# A minibinder against the UPF0122 protein BM613_09180

The target was the UPF0122 protein BM613_09180 from Sulfoacidibacillus.

Target sequence: MNAPWNTLETHLLFDYYGALLTERQQKVLAMRLFDDLSLTEVAQELEITRQAVHDLFHRTVEQLKDYEQKLGLIAADRRRKKILDELIERLRKEFSVTEEILEALRDVMQG

Starting binder: GPYLSEKEYVLVKIKLKEKGKNFSVIAKKKTLNLEPRFRDGKTVKLLKTEKAIKKYEKKYGVDFEKEVEKKLKQ

Folding the sequences together gives this model.
Amino acid sequence: MNAPWNTLETHLLFDYYGALLTERQQKVLAMRLFDDLSLTEVAQELEITRQAVHDLFHRTVEQLKDYEQKLGLIAADRRRKKILDELIERLRKEFSVTEEILEALRDVMQG
Amino acid sequence: GPYLSEKEYVLVKIKLKEKGKNFSVIAKKKTLNLEPRFRDGKTVKLLKTEKAIKKYEKKYGVDFEKEVEKKLKQ
């Protein structure tokens, strides 16, 4: 079970927009999300207070949410994937299309 | 969140022996539709195609579906 701050949404936001963050912001998120470091452990690494880490992490996540609100890359990819998944399932069931052809279609559409 | 429900999806982290490299897998629980990503230091690569998924599973000796199934049993 993931910790409350290590949510699925936060991982998605970091995946799509993490490159737009400062190096320090990227480091804080990576330590929390991938290395599972506590606030105290991150604070020790960065030589700042635990509260400062909490504030930096929170502000960074809010910044990522703002990017998605303005750019919508996650929503667009999720909509495209949903439609493609539904189409592939119908092709498999209704027309007996081989898995090789379906993989080629997915590669072209998502590649 | 608004994009993926934690009722429907699970996140599975897979650490590798190489420092700075790992996988995380977002998977739909009912269908085991897998959305893996590969982290190499600062970079994250979303493995969007079956070709990419098979390539990375073979290269690193991992089985994303088994790792997800293992997590779901817990």

All structures and changes in binding were predicted computationally, and none was confirmed by measurement.

## Round 1: glycine in place of Leu11, aspartate in place of Glu35

The binder's Leu11, in strand 1, lay against target Leu8 and His11; its Glu35, in strand 3, paired with target Arg78 and touched Lys81. The predicted effect of shortening both was a severe impairment, and the starting design remained the baseline. No reliable binding arrangement emerged. Lost hydrophobic bulk, a floppier strand or the acid's shorter reach could each have contributed.

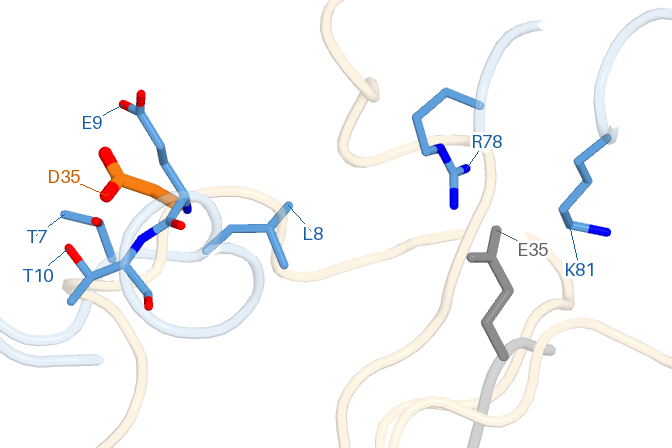
Aspartate in place of binder Glu35, overlaid on the earlier pose near target Arg78 and Lys81, with the old side chain gray, the new orange and target residues blue. These views use one predicted model apiece and draw its polar contacts as dashes; the discussion ignores those that don't recur across predictions.

## Round 2: proline in place of Leu46

Leu46, in strand 4, rested on target Tyr16. In the proline variant, the predicted interaction was preserved, and the baseline stood. Proline made no lasting contact, and binder Lys42 lost its salt bridge to target Glu23, while binder Lys13 gained packing on target His11. The leucine seemed dispensable here.

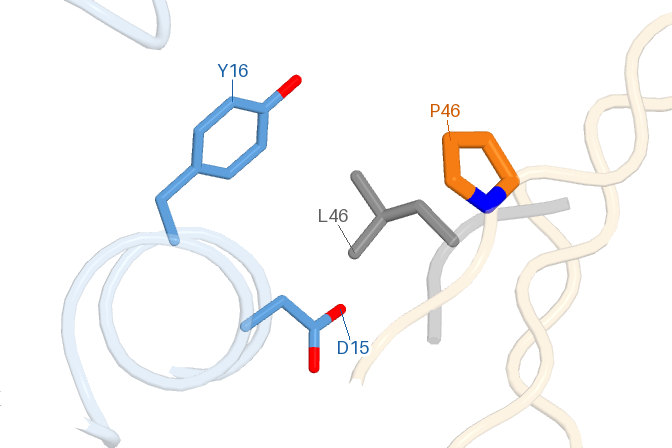
Proline in place of binder Leu46, with target Asp15 and Tyr16.

## Round 3: phenylalanine in place of Lys54

Lys54, in helix 1, formed a salt bridge with target Glu103. The model suggested that phenylalanine left binding essentially unchanged, and it was not adopted. The ring found no steady partner, so the bridge had probably contributed little.

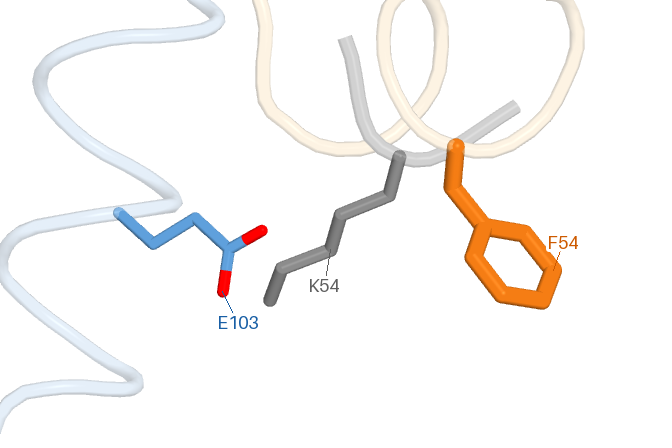
Phenylalanine in place of binder Lys54, with target Glu103.

## Round 4: glutamate in place of Leu4

Leu4, in the N-terminal loop, nestled against target Leu12 and Arg78. The computed consequence of glutamate was a large loss, so leucine stayed. The complex could not be modeled with confidence. Despite the nearby arginine, this site apparently needed nonpolar packing, which a carboxylate supplies poorly.

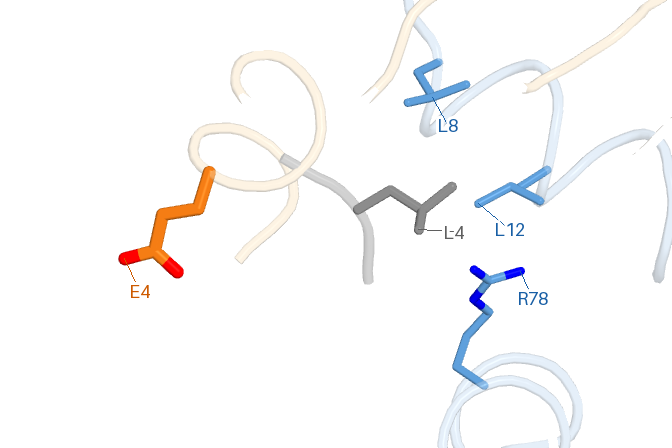
Glutamate in place of binder Leu4, overlaid on the earlier pose near target Leu8, Leu12 and Arg78.

## Round 5: proline in place of Ile26

Ile26, in strand 2, covered target Leu8 and Leu12. The binder bearing proline was predicted to stick far less well than the baseline and was dropped. Its placement became uncertain. Proline has less hydrophobic reach and no backbone NH, so it may have damaged both the packing and the sheet.

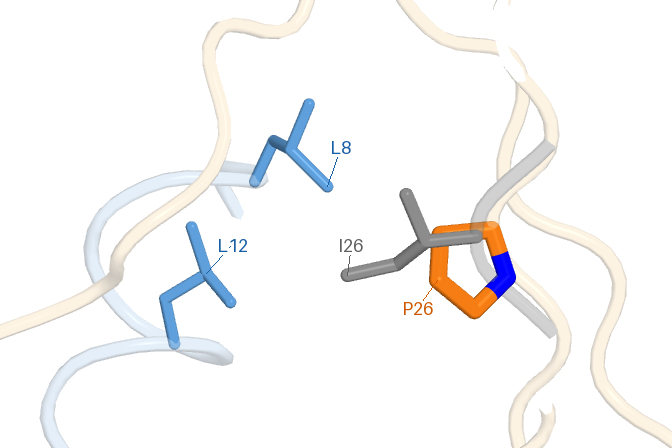
Proline in place of binder Ile26, overlaid on the earlier pose near target Leu8 and Leu12.

## Round 6: arginine in place of Ser24, aspartate in place of Asn33

Ser24, in strand 2, only grazed target Phe34, and Asn33, in strand 3, only grazed target Asp85. The pair gave a large predicted improvement and became the baseline. Arg24 hydrogen-bonded to target His11, formed a salt bridge with Asp15 and lay against Phe34. Binder Asp33 paired with target Lys81, though close to the like-charged Asp85. Either mutation could have helped.

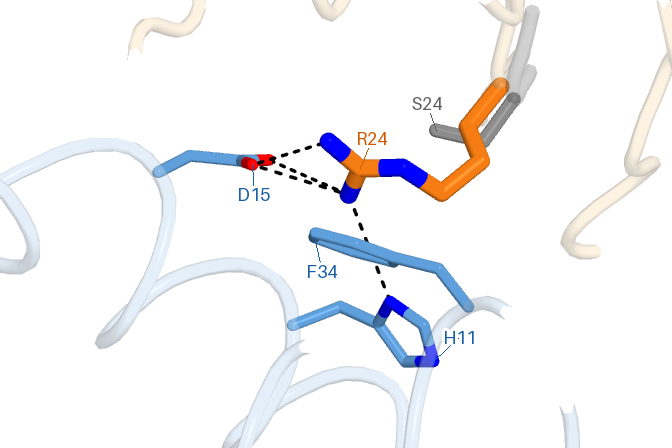
Arginine in place of binder Ser24, with target His11, Asp15 and Phe34.

## Round 7: phenylalanine in place of Tyr3, valine in place of Arg24

Tyr3, in the N-terminal loop, now just brushed target Glu9, while Arg24 engaged target His11, Asp15 and Phe34. In the double variant, the predicted interaction was greatly weakened, and neither mutation was kept. Phe3 contacted target Glu9, Glu68 and Ile74, and binder Tyr9 gained a hydrogen bond to target Arg78, but Val24 retained only Phe34. Losing arginine's polar contacts was the likelier cause, though it was not isolated.

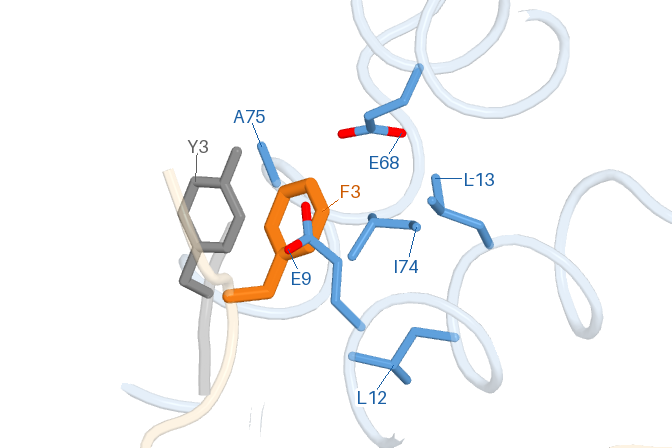
Phenylalanine in place of binder Tyr3, with target residues including Glu9, Glu68 and Ile74.

## Round 8: glutamine in place of Glu35

Binder Glu35 paired with target Arg78 and leaned on Lys81. The model suggested that glutamine loosened binding sharply, so the baseline held. Gln35 still touched Lys81, but the salt bridge vanished, even as binder Tyr3 gained a backbone hydrogen bond to Arg78. Since glutamine is nearly glutamate's shape, the charge probably mattered.

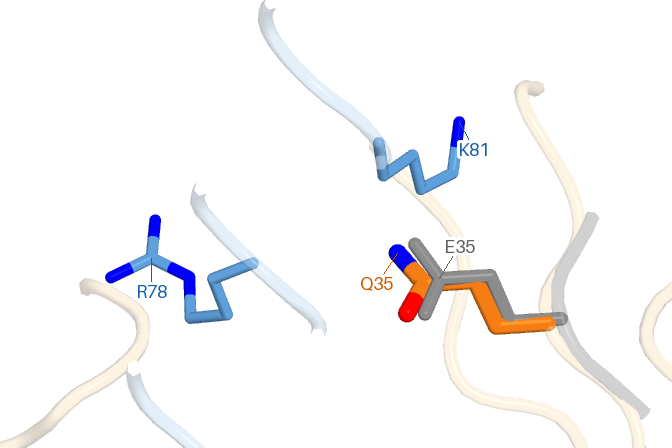
Glutamine in place of binder Glu35, with target Arg78 and Lys81.

## Round 9: tryptophan in place of Pro2, tyrosine in place of Glu6

In the N-terminal loop, Pro2 had no regular partner, while Glu6 touched target Leu8 and hydrogen-bonded to its backbone. The computed consequence was a large loss, and both mutations were discarded. No dependable pose was found. The rings may have crowded the loop, or Glu6's hydrogen bond may have been missed.

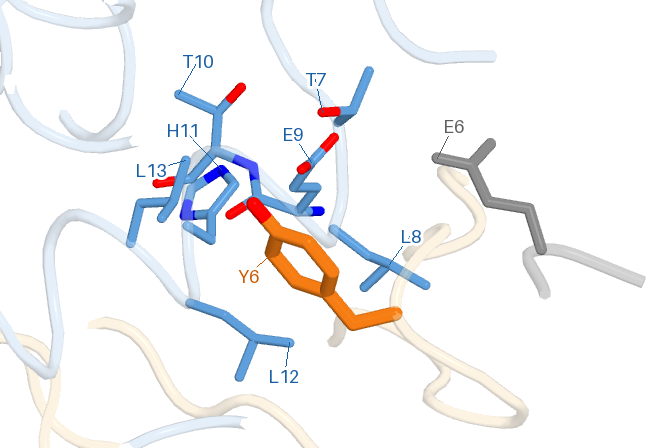
Tyrosine in place of binder Glu6, overlaid on the earlier pose near target Thr7 through Leu13.

## Round 10: leucine in place of Arg24

Arg24 spanned target His11, Asp15 and Phe34. The binder bearing leucine was expected to stick far less well, and arginine stayed. Leu24 kept only Phe34, the binder shifted, and its Lys48 lost a salt bridge to target Asp77. This single mutation implied that hydrophobic contact could not replace arginine's polar interactions.

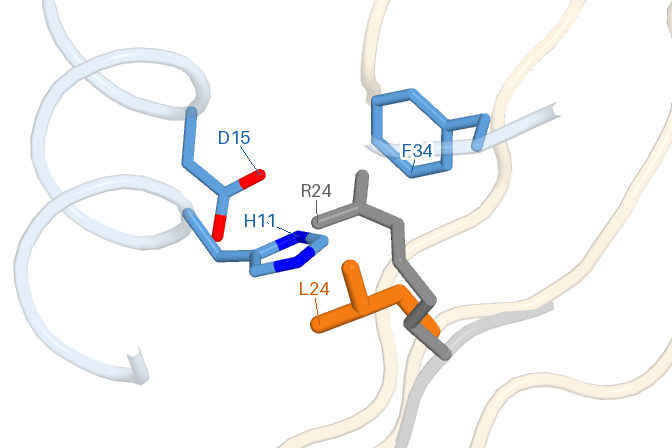
Leucine in place of binder Arg24, with target His11, Asp15 and Phe34.

## Round 11: alanine in place of both Leu11 and Leu46

Binder Leu11 sat against target Leu8 and His11, and Leu46 against target Asp15 and Tyr16. The predicted effect was a severe impairment, leaving the baseline unchanged. Ala11 reached only Leu8, and Ala46 made no steady contact. Binder Glu6 lost its hydrogen bond to Leu8, Ile26 its packing there, and Leu4 its contact with target Arg78. Because position 46 had tolerated proline, position 11 was the stronger suspect.

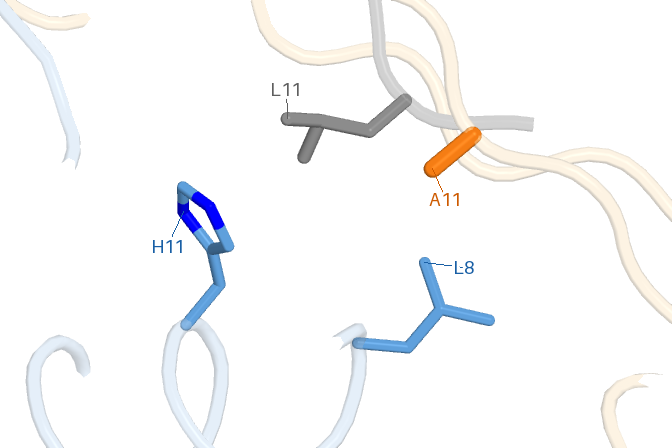
Alanine in place of binder Leu11, with target Leu8 and His11.

## Round 12: aspartate in place of Pro2, arginine in place of Lys48

Pro2 had no steady partner; Lys48, in the loop after strand 4, paired with target Asp77 and touched Gln110. In this variant, the modeled interaction was much weakened, and it was set aside. Asp2 stayed unengaged. Arg48 kept lysine's contacts but approached target Arg80, and the binder shifted. Repulsion was plausible, although losing proline's rigidity could also have mattered.

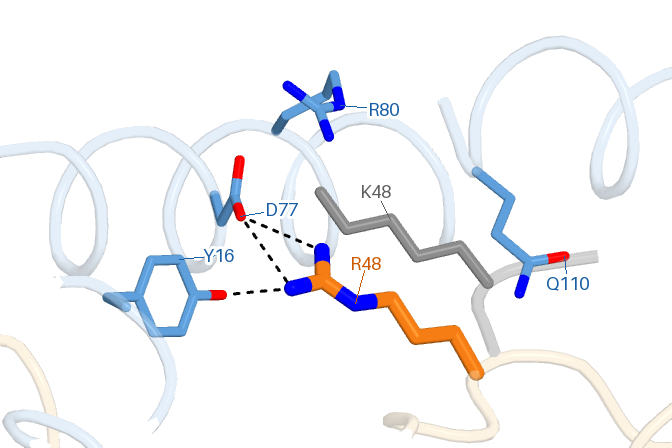
Arginine in place of binder Lys48, with target Tyr16, Asp77, Arg80 and Gln110.

## Round 13: alanine in place of Arg24

Arg24 was bonded to target His11 and Asp15 and rested on Phe34. The model suggested that alanine loosened binding, so it was not kept. Ala24 held none of these partners, presumably being too short. The contacts did not explain why it cost less than leucine.

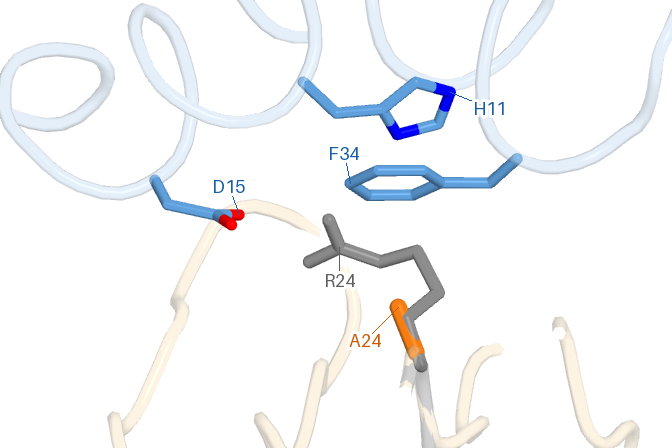
Alanine in place of binder Arg24, with target His11, Asp15 and Phe34.

## Round 14: serine in place of Glu50

Glu50, in helix 1, pressed against the like-charged target Glu103 and made a backbone hydrogen bond to Asp107. The computed consequence of serine was a gain, and this became the baseline. Ser50 kept the backbone bond and added hydrogen bonds to Glu103 and Asp107. A small neutral donor likely suited this acidic patch by relieving repulsion while bonding to it.

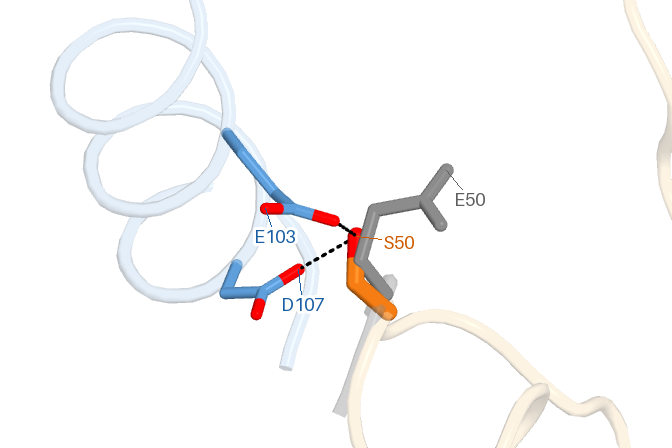
Serine in place of binder Glu50, with target Glu103 and Asp107.

## Round 15: lysine in place of Arg24

Arg24 still linked target His11, Asp15 and Phe34. The binder bearing lysine was predicted to stick far less well and was rejected. No trustworthy complex emerged. Positive charge alone seemed insufficient; arginine's longer reach and flat guanidinium, with its several donors, probably mattered too.

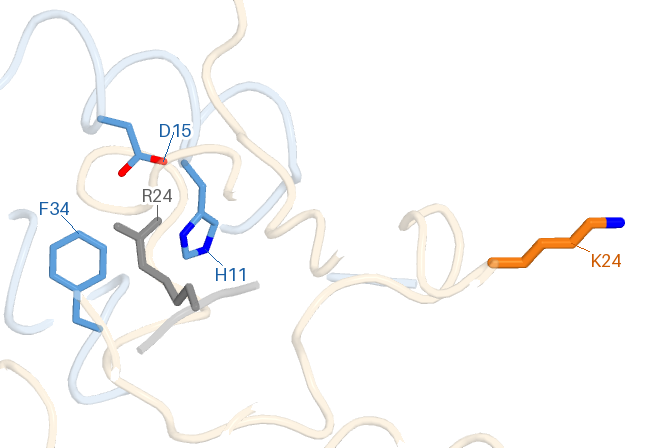
Lysine in place of binder Arg24, overlaid on the earlier pose near target His11, Asp15 and Phe34.

## Round 16: tryptophan in place of Arg39

Arg39, in strand 3, touched target Phe34 and paired with target Asp35. Tryptophan gave a predicted improvement and joined the baseline. Trp39 spread across target Phe14, Ala30 and Phe34. Binder Arg37 gained packing on target Asp15, while binder Lys42 left target Gln26. Covering this hydrophobic patch apparently outweighed the lost salt bridge.

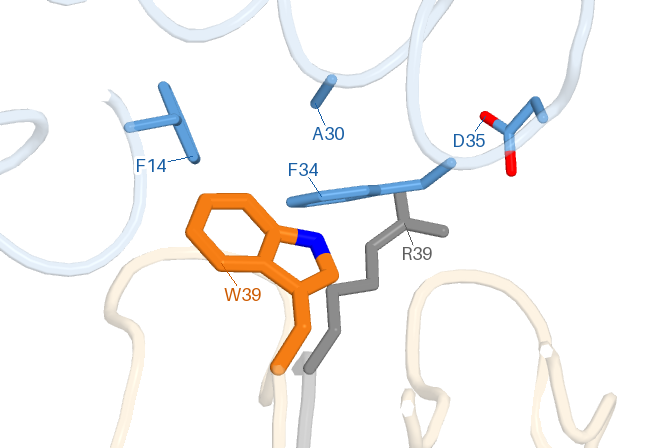
Tryptophan in place of binder Arg39, with target Phe14, Ala30, Phe34 and Asp35.

## Round 17: asparagine in place of Leu11, aspartate in place of Asn22

Binder Leu11 contacted target Leu8 and His11, while Asn22, in strand 2, skimmed target Phe34. In this variant, the predicted interaction was weakened, and the baseline stood. Asn11 touched Leu8 and hydrogen-bonded to His11; Asp22 had no steady partner. Binder Lys13 traded its backbone partner, target Leu33, for Phe34 and lost its salt bridge to Asp36. Poorer nonpolar packing or the disturbed lysine may have been responsible.

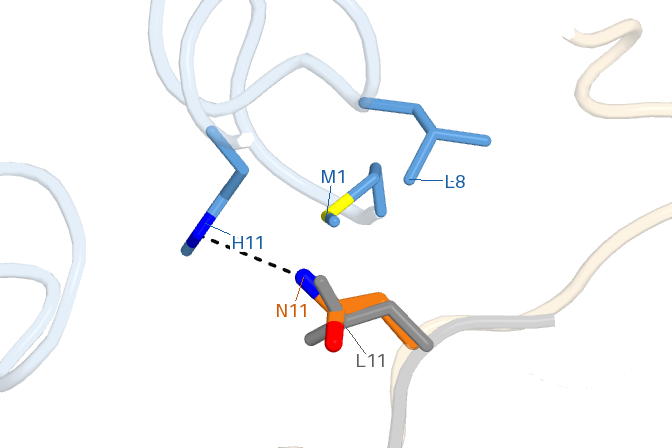
Asparagine in place of binder Leu11, with target Met1, Leu8 and His11.

## The final design

The best design came from round 16 and carried Arg24, Asp33, Trp39 and Ser50. Its predicted binding was far better than the starting design's, with a confidently modeled interface.

Final binder: GPYLSEKEYVLVKIKLKEKGKNFRVIAKKKTLDLEPRFWDGKTVKLLKTSKAIKKYEKKYGVDFEKEVEKKLKQ

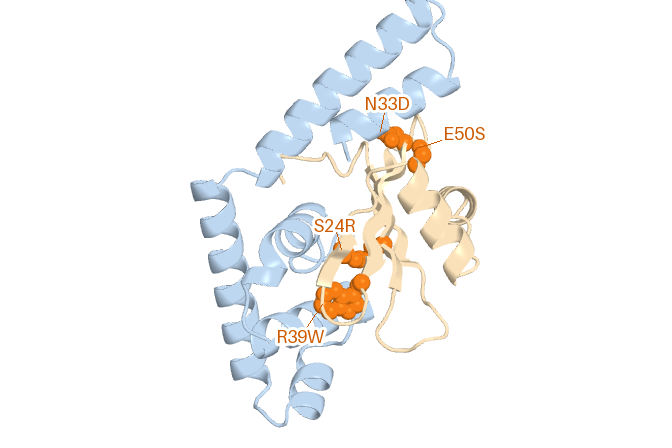
The final complex, with the target pale blue, the binder pale orange and side chains that differ from the start as orange spheres.

## What this target wanted

The predictions favored hydrophobic cover for target Leu8 and Leu12, supplied by binder Leu4, Ile26 and probably Leu11, which was never mutated alone. They also favored a large aromatic at binder position 39, over target Phe14, Ala30 and Phe34.

Among polar positions, they favored arginine specifically at 24, facing target His11 and Asp15; glutamate at 35, facing target Arg78; and a small neutral donor at 50, facing target Glu103 and Asp107. Binder Asp33's own contribution remained unknown, and positions 46 and 54 each tolerated a substitution.

The models argued against an acid at binder position 4 or 50, proline at 26, neutralizing 35, and even lysine at 24. Mutations at 2, 6 and 48 fared poorly too, but only in pairs, so those warnings were less certain.